Mutating a minibinder against an AraC-type sugar-binding domain

The starting design is a 77-residue minibinder modelled against an AraC-type arabinose-binding/dimerisation domain-containing protein from Novosphingobium. It lays its third helix and the following loop across the target's strands, while its second helix and the loop before it meet a target loop. All structures and outcomes here are computed predictions, and none is measured in an assay.

Target sequence: MTRTAVCIYAEADGGSRLVNLAIPLTRKVIAEDGTAHWEGIAPASIWGIASGDPNHATDWHPCGMAGLSITLEGEWEIEATDGTRRRLGPGDVLVMLDTTGTGHRSWPGGESRCLTMGVGFGEGVEDQMRALLAETLAAR

Starting design: GEDFNLSPEEVEEYSKEFKDFAKKKAKDKEDKKFSYKELKKIFDDYLKEGPFSEKVKKQREFLFKFMFFFPFGFDLN

Predicted structure:
Amino acid sequence: MTRTAVCIYAEADGGSRLVNLAIPLTRKVIAEDGTAHWEGIAPASIWGIASGDPNHATDWHPCGMAGLSITLEGEWEIEATDGTRRRLGPGDVLVMLDTTGTGHRSWPGGESRCLTMGVGFGEGVEDQMRALLAETLAAR
Amino acid sequence: GEDFNLSPEEVEEYSKEFKDFAKKKAKDKEDKKFSYKELKKIFDDYLKEGPFSEKVKKQREFLFKFMFFFPFGFDLN
Repeated sequence: MTRTAVCIYAEADGGSRLVNLAIPLTRKVIAEDGTAHWEGIAPASIWGIASGDPNHATDWHPCGMAGLSITLEGEWEIEATDGTRRRLGPGDVLVMLDTTGTGHRSWPGGESRCLTMGVGFGEGVEDQMRALLAETLAAR
Repeated sequence: GEDFNLSPEEVEEYSKEFKDFAKKKAKDKEDKKFSYKELKKIFDDYLKEGPFSEKVKKQREFLFKFMFFFPFGFDLN
């Protein structure tokens, strides 16, 4: 069982790209009746929730550390260096792995303030996500 | 024991101090918006010029990097 997220990542030439990333749930639980479900658990280093004015684009920048951006309210767009964009709204998960290179920029998606949660990956999680990304890219 | 879940007071202290420092460095900017390269340079100067211990420098660096999870520009208004 997986959850689909958007992933922003760096290429060796310094550009960035966007791809769908199917994050596996890492814990399997078997109920007494034999049914199963998956729950994902991973450590985090820092988290925070912030709101901001959606009235202008950001400049190009890499992410400062690997982690998640989760949109709670409002909408915005993330843009990679190849010009593609993905729209993110409430409930969408963005995996941020473009820790090098030119990075990404952001565009406001509406008139309302955007509310997002940031979660820095804890020990070992960045490596796991980069391995999953590599598997995802190889399978295309 | 780690600094993975900093207090709101620690974050607010940093945010105010860096914003005030950036205002001094950018008193001529009309819109008070910074490119990433400009902001990084100002932040490096902030760490160099302040009376920070090595522990505090690492914490401020961590908080600076964390800001970029949010899709908002840095401005002084």

Mutations are always in the binder. Each variant is made from, and compared with, the baseline, meaning the best design up to that point.

1. Binder F62, in the third helix, rests on target S45, I46 and M65, and its neighbour L63 grazes I46. Is binding diminished in the F62→M, L63→G variant? Prediction: yes, greatly. The model can no longer place the binder with confidence. Losing the ring may weaken a hydrophobic contact, and glycine may destabilise the helix, but the two effects cannot be separated.

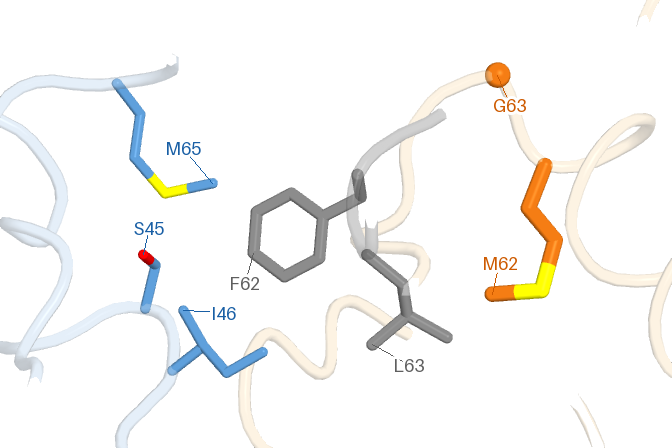
F62→M and L63→G, laid onto the earlier design's pose by target S45, I46 and M65, with old side chains gray, new ones orange and target residues blue. Only one of the repeated predictions is pictured each time, with dashes for its possible hydrogen bonds; the text counts only contacts that most of the models share.

2. Binder K57, also in the third helix, has no lasting contact with the target. Does K57→R outperform the baseline? Prediction: no, performance is on par. Arginine keeps the positive charge and likewise finds no partner, so the baseline stands.

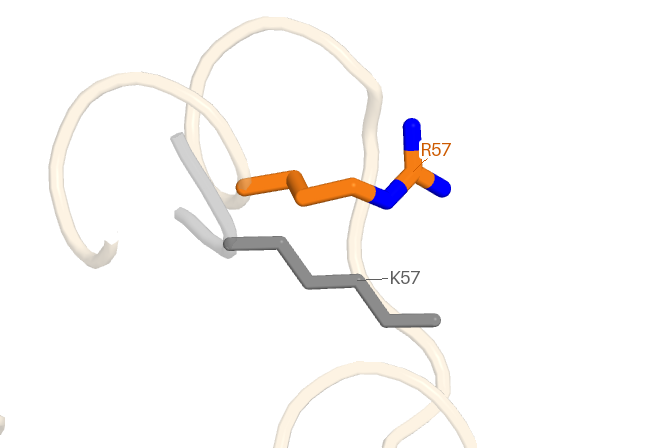
K57→R, with no target residue near enough to draw.

3. Binder F70, just past the third helix, lies over target G48, A50 and G118. What's the binding verdict on F70→H? Prediction: unfavorable, with weaker binding. Histidine keeps A50 and hydrogen-bonds to target T116, but leaves both glycines, and binder Y36 loses its backbone hydrogen bond to target D59. Glycines leave a strand's surface flat and exposed, which probably suits a nonpolar ring better than a smaller, polar one.

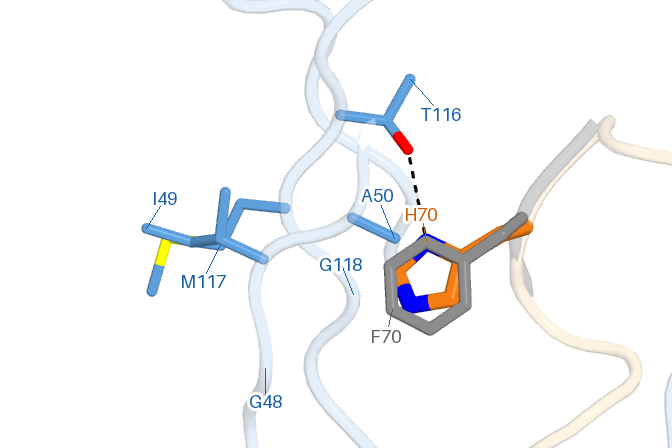
F70→H among target G48, A50, T116 and G118.

4. Binder D3 only brushes target S45, while binder F72 sits against target A50, S51, G52 and C114. How does D3→L with F72→W compare with the baseline? Prediction: it probably underperforms. No reliable binding position emerges. Tryptophan may be too bulky for this site, although the loss of charge at position 3 could also contribute.

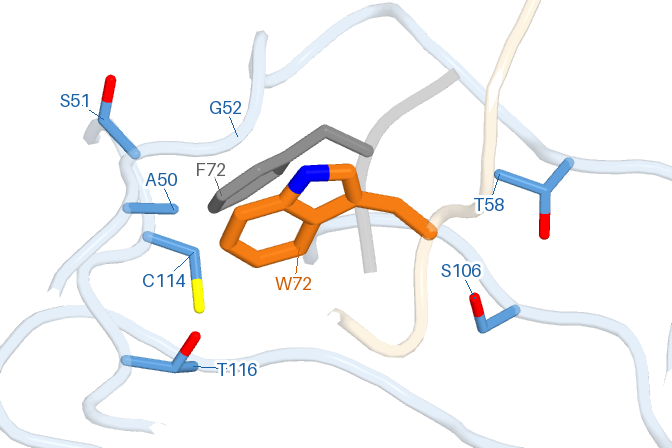
F72→W, with target A50, S51, G52 and C114 among the residues shown.

5. Binder Y36, in the second helix, leans on target H61 and P62 and makes a backbone hydrogen bond to D59; F72 covers the patch around target A50. After Y36→K and F72→L, how well does the binder bind? Prediction: probably less well than before. Its placement is again uncertain. Aromatic rings disappear from separate parts of the interface, and either loss could be responsible.

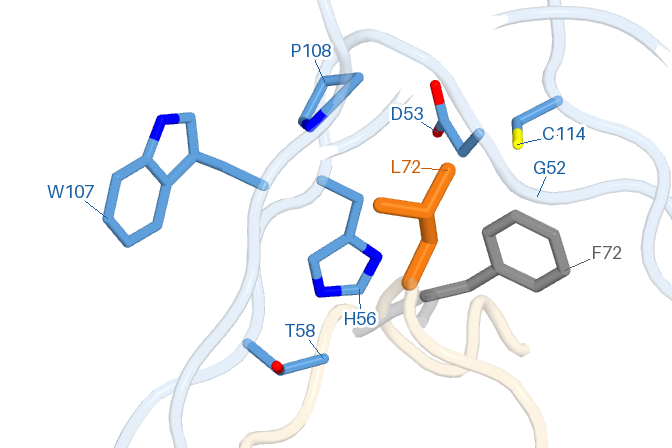
F72→L, with target G52, D53, H56 and C114 among the residues shown.

6. Binder K33, in a loop, both touches and hydrogen-bonds to target H56. With K33→L, is binding tightened or loosened? Prediction: seemingly neither. Leucine stays against H56 without the hydrogen bond, suggesting that this bond contributes little. The starting design remains the baseline.

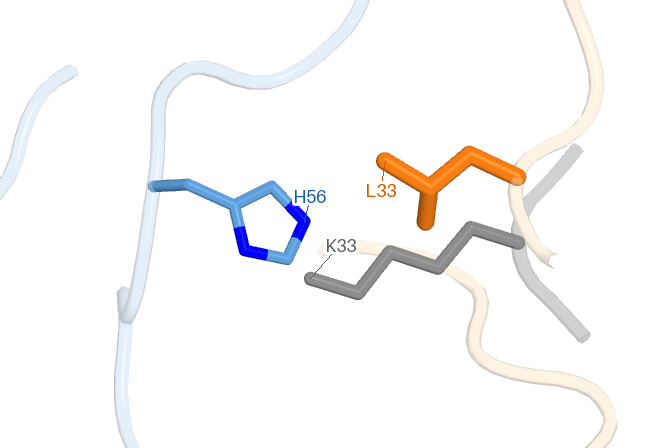
K33→L beside target H56.

7. Binder K33 meets target H56, whereas binder F74, near the chain's end, makes no regular contact. Is binding diminished by K33→Y with F74→Y? Prediction: no, it is enhanced. Y33 lies against H56, Y74 stays free, and binder P71 gains a backbone hydrogen bond to target S106. A tyrosine ring may pair well with histidine, but neither mutation is tested alone. Both enter the baseline.

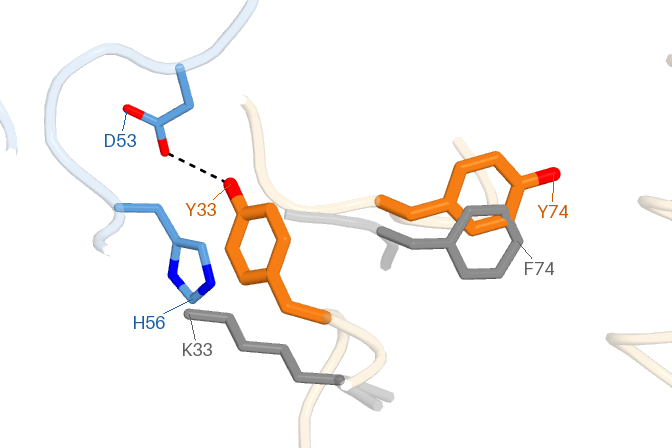
The K33→Y, F74→Y variant near target D53 and H56.

8. Binder L63 skims target I46, and binder F69 nestles among target M65, A66, G67, L68, M96, G118 and G120. Does L63→V with F69→L outperform the baseline? Prediction: no, the two are level. V63 sits clear of the target, while L69 keeps M65, G67 and M96 and reaches V119. Contacts also form between binder V11 and target I46, binder F68 and target C63, and binder F72 and target T116. The pocket apparently accepts a hydrophobic side chain without a ring. Neither mutation is kept.

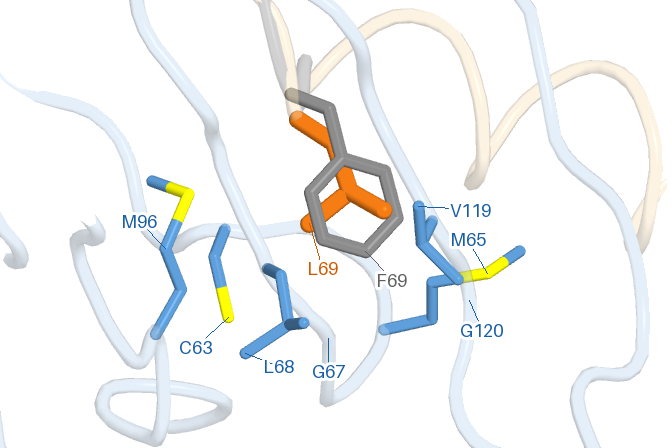
F69→L among target M65, G67, M96 and V119.

9. Binder F68, in the third helix, rests against target H61. What's the binding verdict on F68→M? Prediction: indifferent, with no real change. Methionine makes only glancing contact with H61, so the ring here seems to add little. The baseline keeps F68.

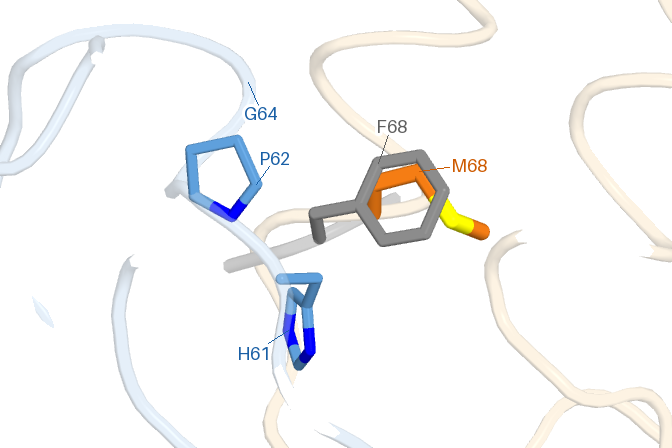
F68→M near target H61, P62 and G64.

10. Binder Y33 touches target H56, and binder Y36 engages target D59, H61 and P62. How does Y33→L with Y36→K compare with the baseline? Prediction: it probably underperforms by a wide margin. L33 still meets H56. K36 touches target T58 and H61 and hydrogen-bonds to the latter, but gives up P62 and the bond to D59, while binder F69 slips off target M96. Since leucine was tolerated at position 33 in variant 6, Y36→K is the likelier cause, though removing Y33 may also undo an earlier gain.

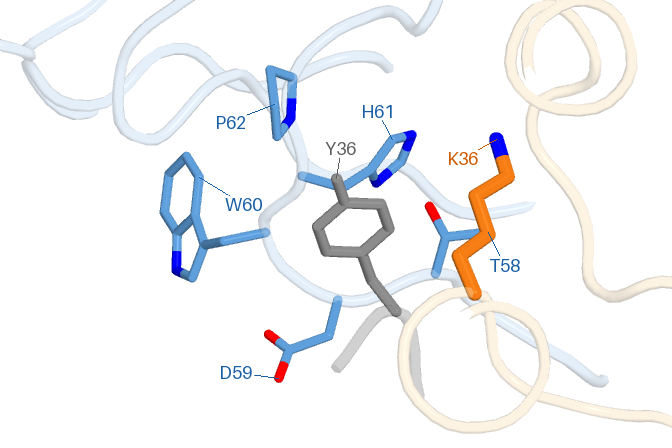
Y36→K beside target T58, D59, H61 and P62.

11. Binder S7 and F34 both lie in loops, and neither keeps hold of the target. After S7→T and F34→L, how well does the binder bind? Prediction: probably better than before. The new side chains are also out of contact. Elsewhere, binder F69 gains a backbone hydrogen bond to target S69, and binder F66 loses touch with target M65. The contacts offer no direct explanation, though a small shift in the binder's seating is possible. Both mutations are carried forward.

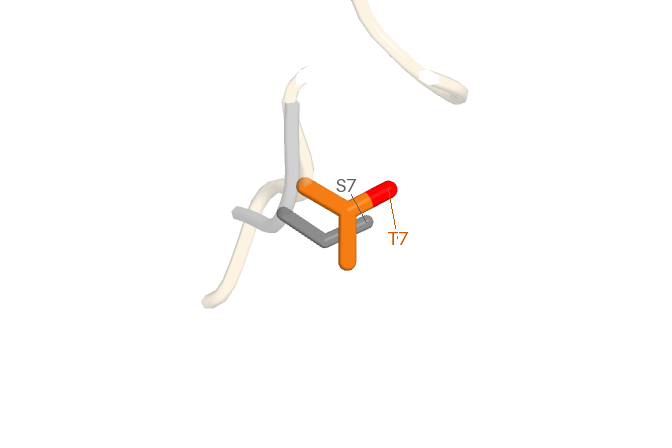
S7→T, with no target residue near enough to draw.

12. Binder F69 now contacts target C63, M65 through L68, M96 and G118 through G120, with its backbone bonded to target S69. With F69→M, is binding tightened or loosened? Prediction: tightened, by the look of it. Methionine keeps M65, G67, L68, M96 and the hydrogen bond. Binder F66 regains target M65, and binder F72 reaches target D53 and P54. A flexible, unbranched side chain may fill this pocket while letting its neighbours settle, which the rigid ring and the branched leucine may do less easily. M69 joins the baseline.

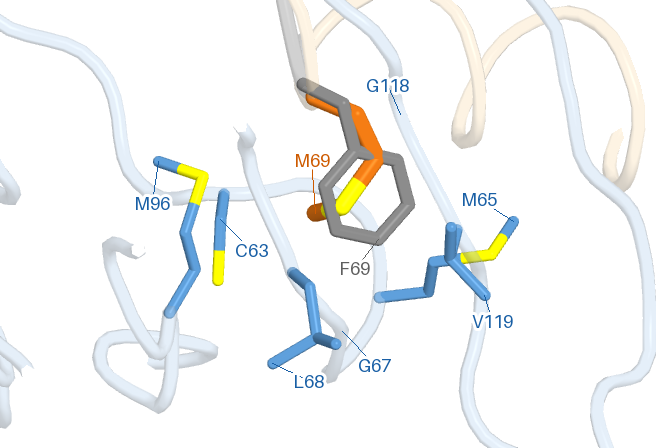
F69→M among target M65, G67, L68 and M96.

13. Binder D31, in a loop, and V56, in the third helix, form no persistent target contacts. Is binding diminished by D31→E with V56→T? Prediction: no, it is essentially unchanged. Neither replacement engages the target. Binder F72 lets go of target D53 and P54, so those contacts seem dispensable. The baseline stays as it is.

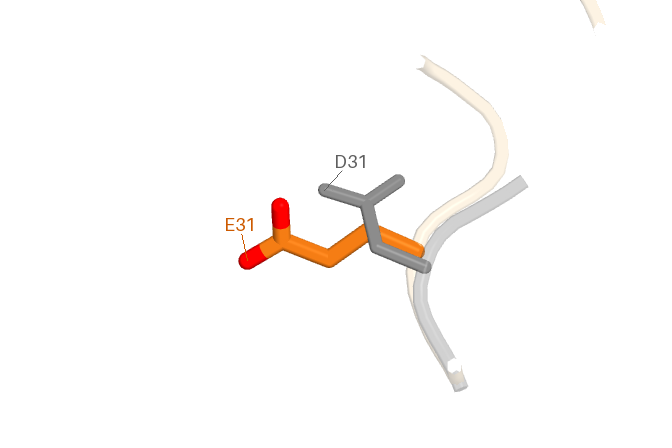
D31→E, with no target residue near enough to draw.

14. Binder Y36 meets target D59, H61 and P62, and binder F72 spans target A50 through P54 as well as C114. Does Y36→N with F72→Q outperform the baseline? Prediction: no, it underperforms. N36 hydrogen-bonds to H61 and the backbone of D59 but loses P62. Q72 stays over A50, S51 and G52, bonding to target T116 and the backbones of A50 and C114, while binder M69 adds target V119. Polar groups must shed water to form such bonds, so the gain probably fails to repay the loss of one or both rings.

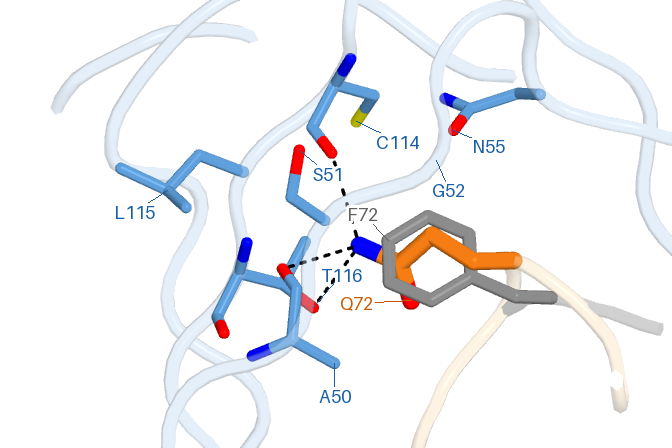
F72→Q among target A50, S51, G52, C114 and T116.

15. Binder E10, in the first helix, makes no consistent contact, while binder F68 touches target H61. What's the binding verdict on E10→D with F68→M? Prediction: indifferent, much as before. D10 remains free and M68 rests on H61. Binder Y33 gains a hydrogen bond to target D53, M69 reaches target V119, and F72 releases target D53 and P54. Position 68 again appears tolerant, and neither mutation is adopted.

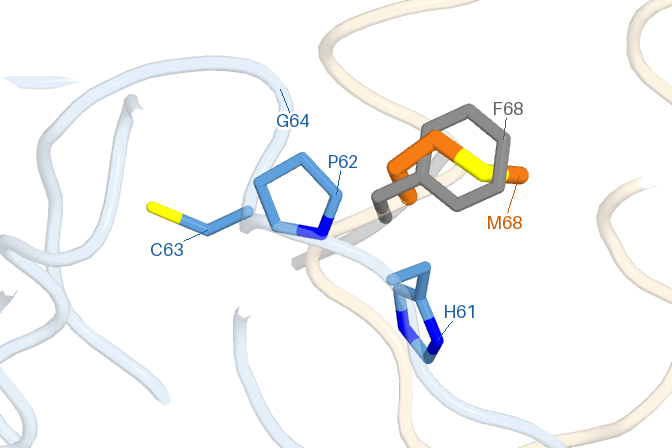
F68→M beside target H61, P62, C63 and G64.

16. Binder R60, in the third helix, has no regular partner on the target, and binder F68 sits against target H61. How does R60→Y with F68→M compare with the baseline? Prediction: it probably matches it. Y60 stays unengaged, while M68 touches H61 and adds a backbone hydrogen bond to it. Binder F4 picks up target I46, but F62 leaves target S45 and F72 leaves target D53 and P54. These shifts seem minor or offsetting, and the baseline holds.

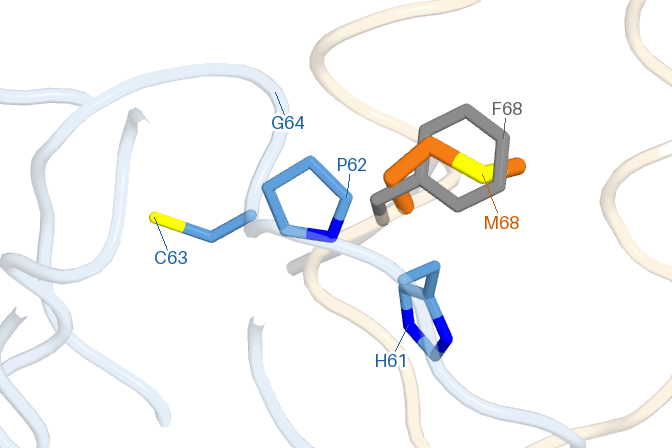
F68→M with target H61, P62, C63 and G64 around it.

17. Binder S35 lightly touches target D59, and binder P71 sits against target W76 and T116. After S35→H and P71→A, how well does the binder bind? Prediction: probably far less well than before. H35 hydrogen-bonds to the backbone of target A57. A71 keeps W76 and forms a backbone hydrogen bond to target S106, but loses T116. Binder M69 gains target V119, while F72 loses target D53 and P54. Proline's rigidity may hold the flanking F70 and F72 in position, although the bulkier H35 could share the blame.

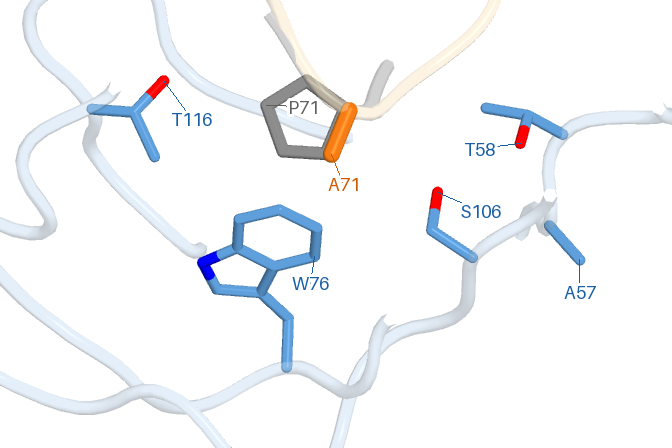
P71→A, with target W76, S106 and T116 among the residues shown.

The best design overall is variant 12, which carries S7→T, K33→Y, F34→L, F69→M and F74→Y. It is predicted to bind far better than the starting design, and its interface is modelled with confidence.

Final design: GEDFNLTPEEVEEYSKEFKDFAKKKAKDKEDKYLSYKELKKIFDDYLKEGPFSEKVKKQREFLFKFMFMFPFGYDLN

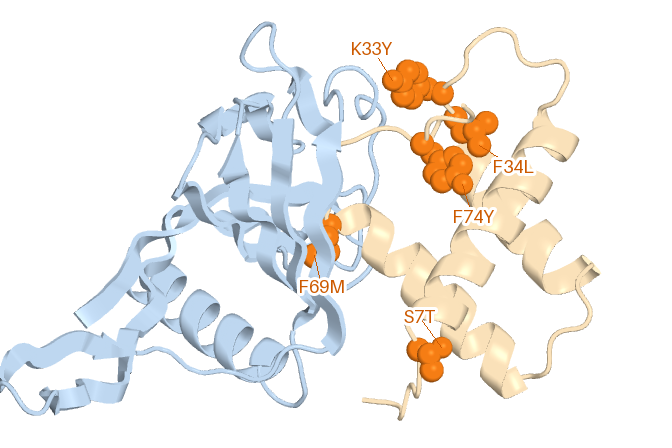
The whole final complex, with the target pale blue, the binder pale orange and the side chains that differ from the start as orange spheres.

What does this target want from a binder? The predictions favor a largely hydrophobic face across its strands. Binder F62 and F66 cover the area around target I46 and M65, although F66 is never varied. At binder position 69, methionine is favored over phenylalanine in the pocket by target M65, G67, L68 and M96. The following loop does best with F70 over target G48, A50 and G118, P71 against target W76 and T116, and F72 over target A50 to G52 and C114. On the target's loop, the predictions favor keeping binder Y36 against H61 and P62. Binder Y33 by target H56 is a plausible addition, while position 68 takes phenylalanine or methionine equally well.

The predictions argue against trading the rings at binder positions 36, 70 and 72 for polar side chains, even when new hydrogen bonds form. They also discourage enlarging F72, removing P71, or replacing F62 while putting glycine beside it. Of these warnings, only the one for F70 rests on a single mutation; the others are inferred from pairs.